# Mutating a minibinder against a Rhizobium BON domain-containing protein

The target is a BON domain-containing protein from an unclassified Rhizobium, possibly just one domain of it.

Target sequence: MFVNDIIPIGDDALSVAVRNRLQLELGLSHEAVRATVASGVVTLKGRLGSSGTREAAGATVASVRGVRRVVNDISTARTLGRFF

Starting minibinder: SSKFAKKILKKSYEVTKKLKKLMNEFKKSKDYKKILKKFNDLENYIEKLVKLAQKNYKKLSKSDKKIVKIAMAIFHSDQSLIQKYKDKIDKKLS

Computed backbone of the complex, before any changes:
């Protein structure tokens, strides 16, 4: 039997879990994507090579237990997309 | 005290390494029944660690509680990821 919420998870602990999940699932290092957490809201910043990876990072973080919302501020390399 | 908190945190990192290995095995192998058993075994082990942390939490110092909270966040994240992979395997076996 699993008992939830006996140990409350705060923002500091959640930030570690989020960074570990990004590394584990997507191979994204701390240098590629930074995650900060305030009141369960995770802000992602960094530079990635594609919008697909940016979207995957956001979806991955949104799936982490305790994350209330994701602000995906990751920029991408996109010479063509900006113009068209 | 501090030994318990550091031990449980170390085990959270060890569990994550085992999970990464299983994720790689899933990519490389078609023996989905064997891989599913390994995911179930890891999930059961994590449940034991979660229960152990819960049992010892209240008596810990404030600083040790912070360490155990980190370990618990990692365990919960690993549990949800295991479930994702078990769902993928179920689709492969159907």
């Amino acid at each position: 039997m699993f008992v939830n919420d006996i140990i409350p998870i705060g923002d500091d602990a959640l930030s570690v879990a989020v960074r570990n999940r990004l590394q584990l699932e997507l191979g994204l290092s701390h240098e590629a994507v930074r995650a900060t957490v305030a009141s369960g809201v995770v802000t992602l910043k960094g530079r990635l090579g594609s919008s697909g990876t940016r979207e995957a990072a956001g979806a991955t973080v949104a799936s982490v237990r305790g994350v209330r919302r994701v602000v995906n501020d990751i920029s991408t390399a996109r010479t063509l997309g900006r113009f068209f | 005290s501090s030994k318990f908190a550091k031990k449980i945190l170390k085990k959270s990192y060890e569990v994550t390494k085992k999970l990464k290995k299983l994720m790689n095995e899933f990519k490389k192998s078609k023996d989905y029944k064997k891989i599913l058993k390994k995911f179930n075994d890891l999930e059961n082990y994590i449940e034991k660690l979660v229960k152990l942390a819960q049992k010892n939490y209240k008596k810990l110092s404030k600083s040790d509680k912070k360490i155990v909270k980190i370990a618990m966040a990692i365990f919960h994240s690993d549990q949800s990821l295991i479930q994702k992979y078990k769902d993928k395997i179920d689709k492969k076996l159907s």

All structures and binding outcomes here are computed predictions, and none comes from an assay.

## The target's helical face and N-terminal loop

The first mutant changes the binder's isoleucine 70 to valine and serine 80 to proline, both in helix 3. Ile70 packs on the target's Ala13 and Val16, and Ser80 hydrogen-bonds to its Arg21. Against the starting design, our incumbent, the mutant loses on predicted affinity and is dropped. Val70 keeps only Val16, Pro80 merely grazes Arg21, and the binder's Met23 and His76 lose their contacts, despite new hydrogen bonds to the target's Asn20. Proline lacks a backbone NH and may distort the helix.

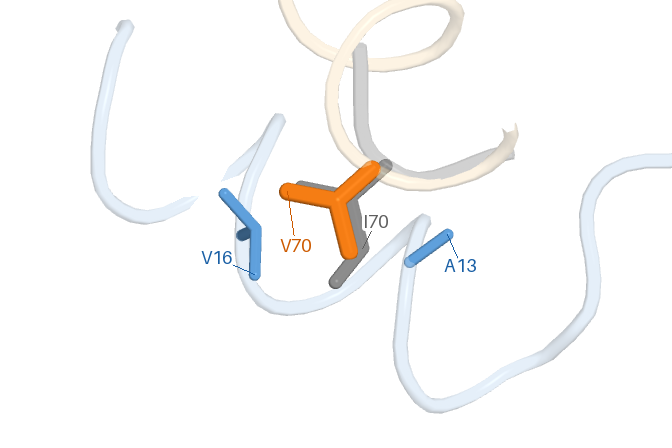
Isoleucine 70 to valine beside Ala13 and Val16, with the old side chain gray, the new one orange and target residues blue. Each close-up shows one of several predicted models, with close polar atoms joined by dashes; the description keeps to bonds found in a majority of the models.

In helix 2, glutamine 54 goes to asparagine and tyrosine 57 to phenylalanine. Both original residues touch the target's Ile7, and Gln54 also reaches Ile6. The pair is unfavorable for predicted binding, so the incumbent stays. Phe57 retains Ile7, but Asn54 keeps only Ile6, and the binder's His76 leaves the target's Phe2. The shorter amide may cover the loop less well, though the missing hydroxyl could also matter.

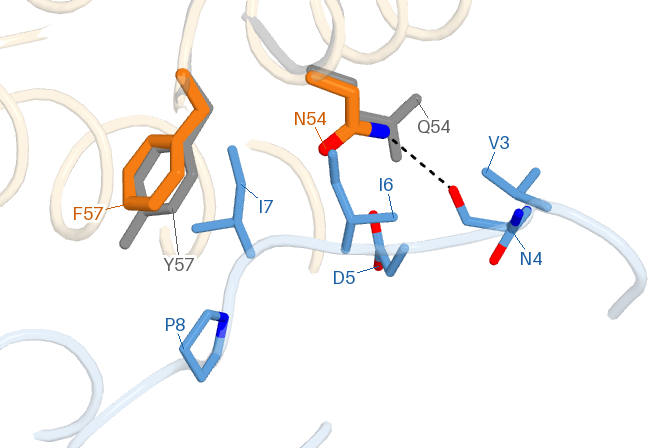
Glutamine 54 to asparagine and tyrosine 57 to phenylalanine along the target's Val3 to Pro8.

Next comes lysine 69 to glutamate, at a helix 3 position resting on the target's Pro8. The calculation places it above the incumbent, which it replaces. Glu69 still touches Pro8, while the binder's Tyr57 gains Pro8 and Met72 gains the target's Ile9; His76 gives up Phe2. No new salt bridge appears, so the charge reversal may act indirectly, letting the loop settle against the binder.

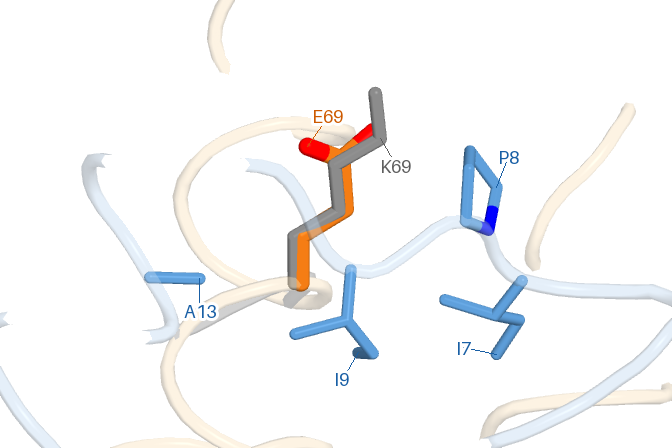
Lysine 69 to glutamate near the target's Ile7, Pro8, Ile9 and Ala13.

## Around the target's Ala13, Val16 and Leu24

Isoleucine 74 to glutamine is combined with leucine 81 to lysine. Ile74 lies on the target's Val16, and Leu81 against its Arg21, Leu24 and Glu25. This mutant loses heavily to the incumbent on predicted affinity and is discarded. No reliable bound structure emerges. Both mutations put polar groups where hydrocarbon was packed, and Lys81 may also repel Arg21, so either could be responsible.

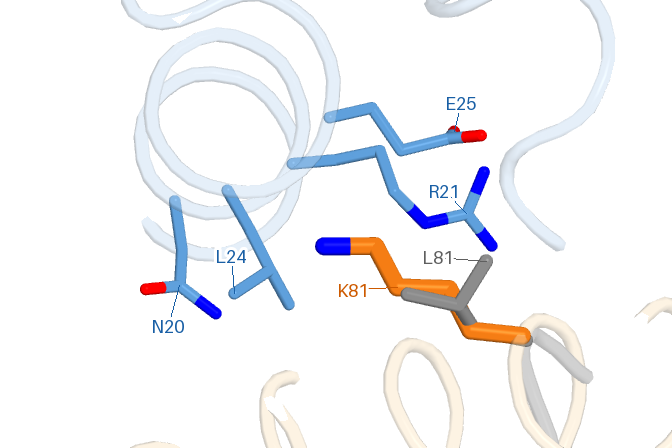
Leucine 81 to lysine, overlaid on the earlier design's pose, near the target's Asn20, Arg21, Leu24 and Glu25.

Leucine 22 to isoleucine alters a helix 1 residue with no persistent target contact. It is neutral for predicted binding and is not kept. Ile22 also stays clear of the target, and the similar hydrophobic volume presumably suits the fold.

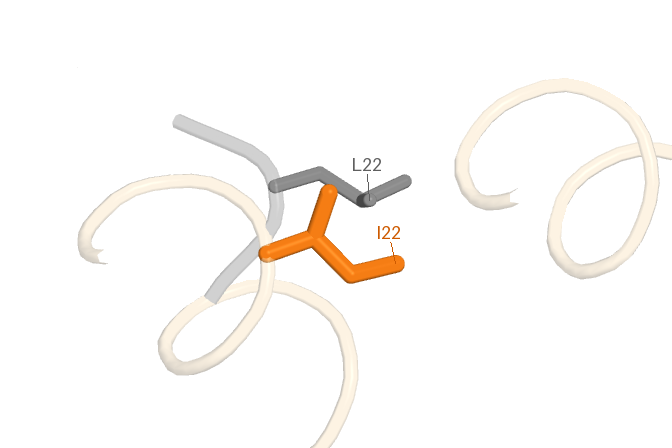
Leucine 22 to isoleucine, with no target residue close enough to show.

The next mutant takes glutamate 69 to leucine and alanine 73 to glutamate. Glu69 touches the target's Pro8, and Ala73 fits against its Ile9 and Ala13. The computed ranking puts it far below the incumbent, which stands. The model cannot place this binder with confidence. Forcing a longer, charged side chain into Ala73's nonpolar site is a plausible cause, but Leu69 is never tested alone.

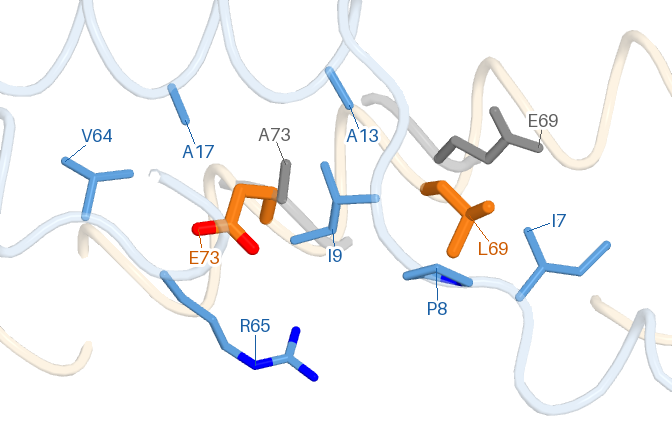
Glutamate 69 to leucine and alanine 73 to glutamate near the target's Pro8, Ile9, Ala13 and Arg65.

Serine 77 to glutamate comes with leucine 81 to isoleucine. Ser77 hydrogen-bonds to the target's Arg21, and Leu81 packs on Arg21, Leu24 and Glu25. The incumbent wins on predicted affinity and stays. Ile81 keeps the same partners, and Glu77 forms a salt bridge with Arg21, touches the target's Val64 and hydrogen-bonds to its Arg65 backbone. However, the binder's Ser80 loses its bond to Arg21, while Gln54 slips off the target's Ile7 and Met72 off its Ile9. The salt bridge apparently does not repay these losses and the cost of stripping water from a carboxylate.

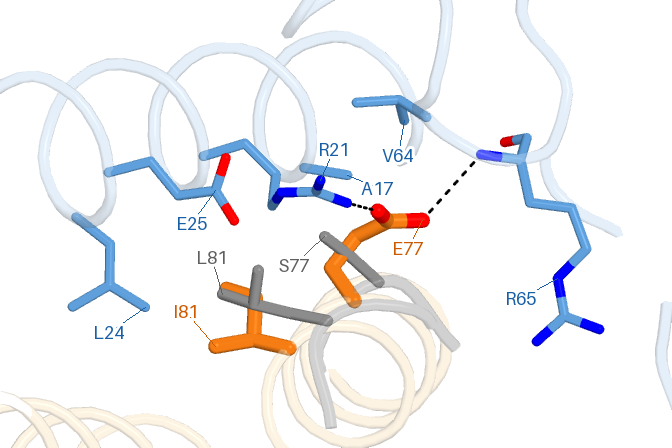
Serine 77 to glutamate and leucine 81 to isoleucine near the target's Arg21, Leu24, Glu25, Val64 and Arg65.

Now lysine 20 goes to phenylalanine and isoleucine 74 to serine. Lys20, in helix 1, packs on the target's Leu24 and hydrogen-bonds to its backbone, while Ile74 contacts its Val16. The combination is strongly unfavorable for predicted binding and is rejected. The binding geometry is left uncertain. Phenylalanine cannot make lysine's hydrogen bond, and serine removes hydrophobic bulk. Like the Gln74 mutant, this one hints that position 74 needs to be nonpolar, without isolating it.

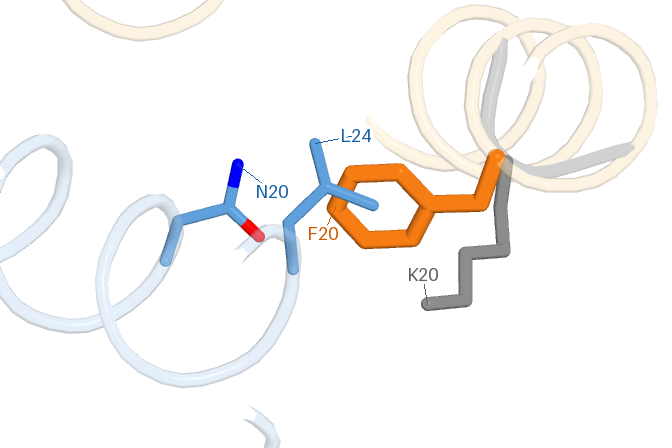
Lysine 20 to phenylalanine, overlaid on the earlier design's pose, beside the target's Asn20 and Leu24.

## Along the target's helix, from Ala13 to Leu24

Valine 50 to isoleucine is paired with aspartate 78 to leucine. Val50, in helix 2, has no stable target contact in the incumbent, and Asp78 just brushes the target's Leu24. The prediction ranks this mutant higher, and it becomes the incumbent with both mutations. Ile50 makes no lasting contact, and Leu78 only skims the target's Asn20 and Leu24. The binder's Thr16 gains a hydrogen bond to Asn20 and Ser77 packs on the target's Arg21, while Ile74 leaves its Val16. Removing a charge beside Leu24 may help, as may fuller packing within the binder; the two effects cannot be separated.

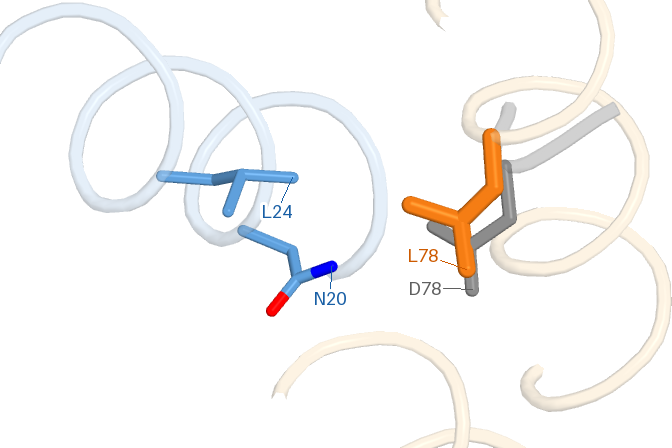
Aspartate 78 to leucine beside the target's Asn20 and Leu24.

Glutamate 14 to aspartate accompanies a repeat of isoleucine 70 to valine. Glu14 has no regular target partner, and Ile70 sits on the target's Ala13 and Val16. Against the incumbent, the mutant ties on predicted affinity and is set aside. Asp14 remains off the interface, and this time Val70 keeps both partners. That points toward proline as the first mutant's problem, although the background has since changed.

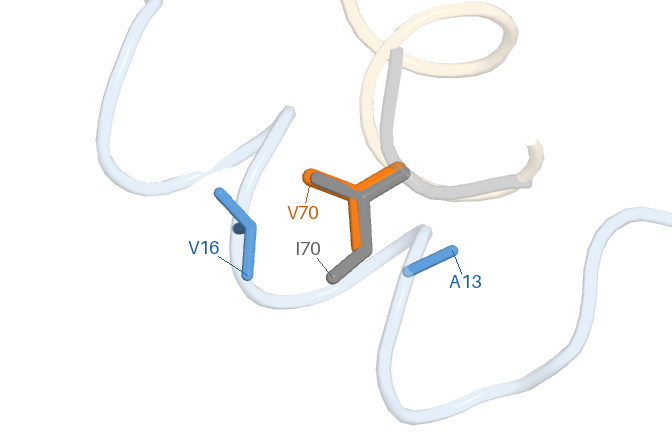
Isoleucine 70 to valine against the target's Ala13 and Val16.

Serine 80 to tyrosine replaces a hydrogen-bond partner of the target's Arg21. It is unfavorable for predicted binding and is not adopted. Tyr80 packs on Arg21 and the target's Ser63, but the hydrogen bond disappears, as do the binder's Ser77 backbone bond and Leu81 packing to Arg21. The ring probably displaces the arginine from an arrangement that serves several binder residues.

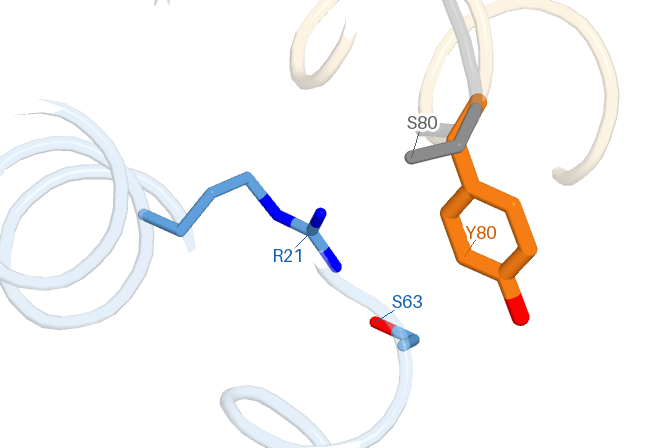
Serine 80 to tyrosine near the target's Arg21 and Ser63.

## Helix 3, the target's loop and Arg21

Methionine 72 to valine shortens a side chain lying on the target's Ile7 and Ile9. It computes as level with the incumbent, so Met72 stays. Val72 reaches both isoleucines, suggesting that nonpolar character matters more here than length.

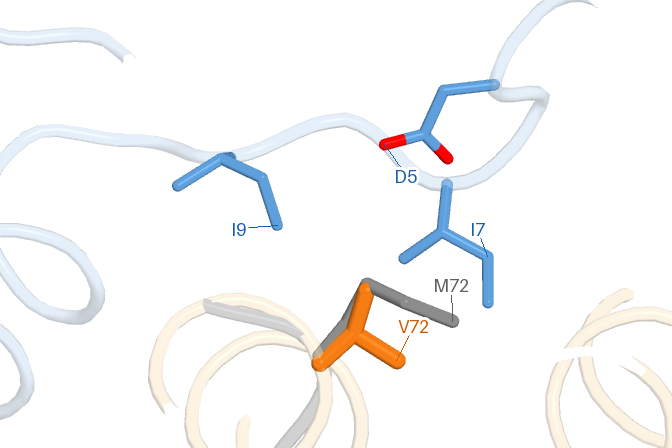
Methionine 72 to valine near the target's Asp5, Ile7 and Ile9.

Glutamate 69 to lysine restores the original residue against the target's Pro8. The reversion loses to the incumbent on predicted affinity, and Glu69 is retained. Lys69 still touches Pro8, but the binder's Gln54 loses the target's Ile6 and Met72 loses its Ile9. The Met72 contact has now followed glutamate in both directions, supporting an indirect effect on loop packing.

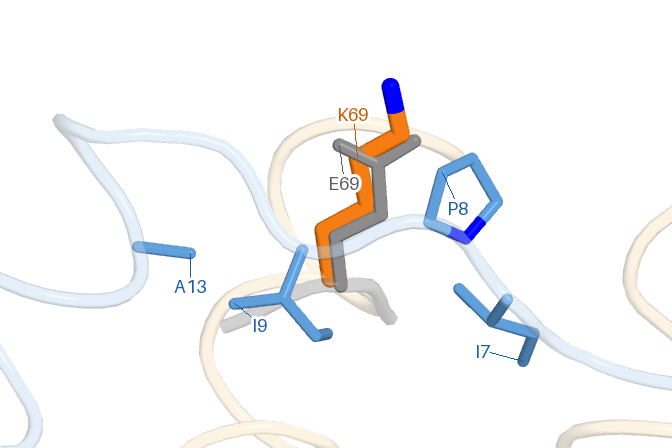
Glutamate 69 to lysine near the target's Ile7, Pro8, Ile9 and Ala13.

Aspartate 90 to asparagine removes a charge late in helix 3, at a residue without steady target contact. The mutation is neutral for predicted binding and is left behind. Asn90 finds no partner either, so this charge seems to matter little.

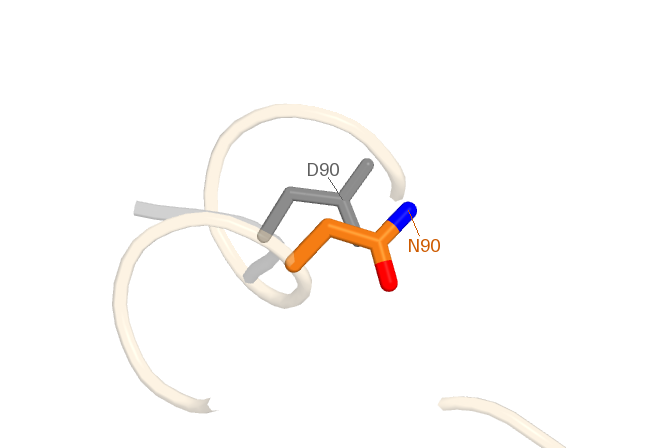
Aspartate 90 to asparagine, with no target residue in range.

Serine 77 goes to isoleucine and serine 80 to phenylalanine. Both serines hydrogen-bond to the target's Arg21, with Ser77 using a backbone bond and also packing on it. The calculation places the mutant far below the incumbent, and it is dropped. No trustworthy complex is obtained. Two bulky, nonpolar side chains likely crowd the arginine and deprive it of polar partners.

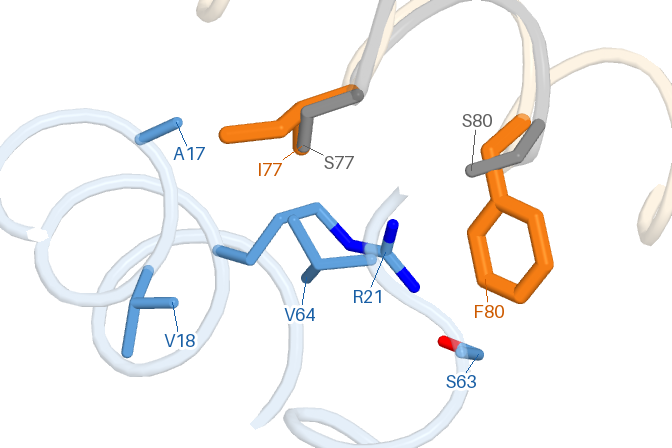
Serine 77 to isoleucine and serine 80 to phenylalanine, overlaid on the earlier design's pose, near the target's Ala17, Arg21, Ser63 and Val64.

## Positions across the binder's helices

In helix 1, lysine 18 to glutamate joins leucine 22 to isoleucine. Neither original residue consistently touches the target. The mutant ties with the incumbent on predicted affinity and is not carried forward. Neither replacement makes contact, which suggests that the earlier benefit of glutamate is particular to position 69.

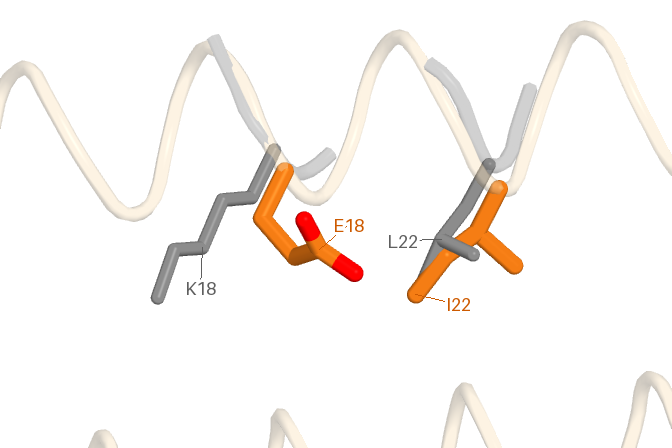
Lysine 18 to glutamate and leucine 22 to isoleucine, with no target residue near enough to draw.

Glutamate 43 to alanine, in helix 2, is tested with isoleucine 89 to valine, in helix 3. Both positions lack stable target contacts. The pair is neutral for predicted binding, leaving the incumbent unchanged. The new residues stay off the target, and the binder's Ser77 loses its packing on the target's Arg21 at no evident cost.

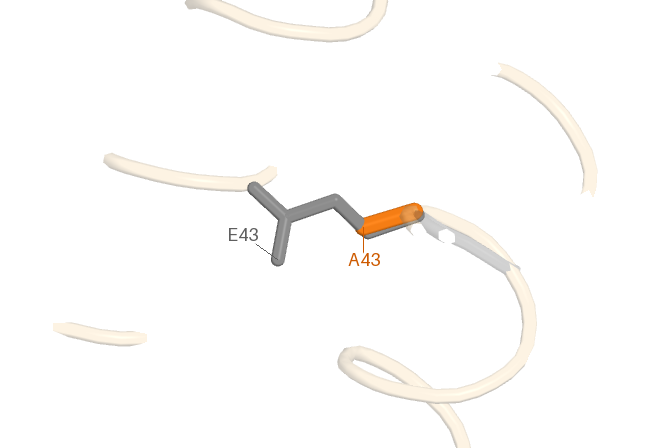
Glutamate 43 to alanine, with no target residue close by.

Serine 63 to lysine adds a charge early in the binder's helix 3, where the serine has no lasting target contact. The prediction puts it level with the incumbent, and it is not kept. Lys63 makes no steady contact either, and presumably remains in solvent.

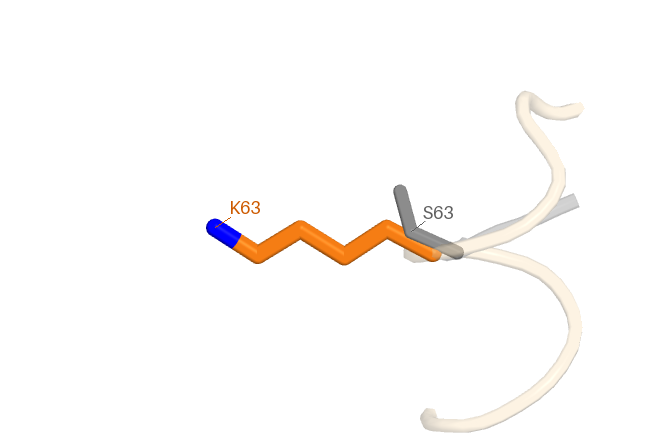
The binder's serine 63 to lysine, with no target residue within drawing distance.

## What the target wants from a binder

The best design carries valine 50 to isoleucine, lysine 69 to glutamate and aspartate 78 to leucine. It is predicted to bind far better than the start, with a confidently modelled interface.

Final sequence: SSKFAKKILKKSYEVTKKLKKLMNEFKKSKDYKKILKKFNDLENYIEKLIKLAQKNYKKLSKSDKKIVEIAMAIFHSLQSLIQKYKDKIDKKLS

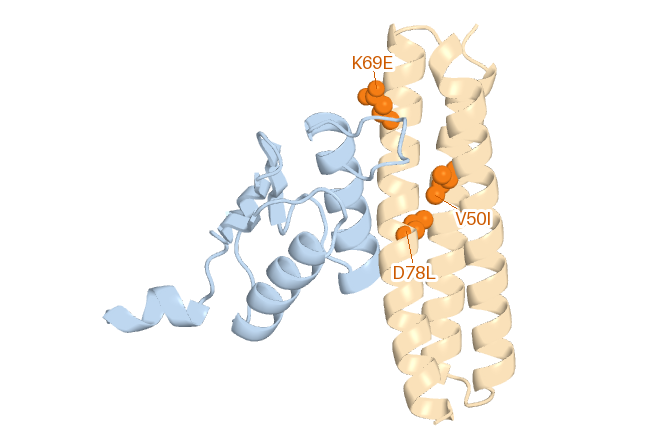
The final complex, with the target pale blue, the binder pale orange and the side chains that differ from the start as orange spheres.

The predictions favor nonpolar packing along the target's Ile6 to Ile9 loop, supplied by the binder's Gln54, Tyr57 and Met72, with valine tolerated at 72. At position 69 they prefer glutamate to lysine. Against the target's Ala13, Val16 and Ala17, they favor keeping the binder's Ala73 small and positions 70 and 74 hydrophobic, though that evidence comes from paired mutations.

The target's Arg21 appears best served by small, polar serines at binder positions 77 and 80. Its Leu24 is covered by the binder's Thr16, Lys20, Met23 and Leu81. Further polar links join the binder's Thr16 to the target's Asn20, Lys20 to the Leu24 backbone, and Lys84 to Glu25. Ile50 and Leu78 are favored as a pair, despite little direct contact.

The predictions argue against rings or proline at 80, larger residues at 77, and polar or charged replacements at 73, 74 and 81. Of these, only tyrosine at 80 is tested alone. They also discourage gaining a salt bridge or aromatic contact at the expense of the existing network around Arg21.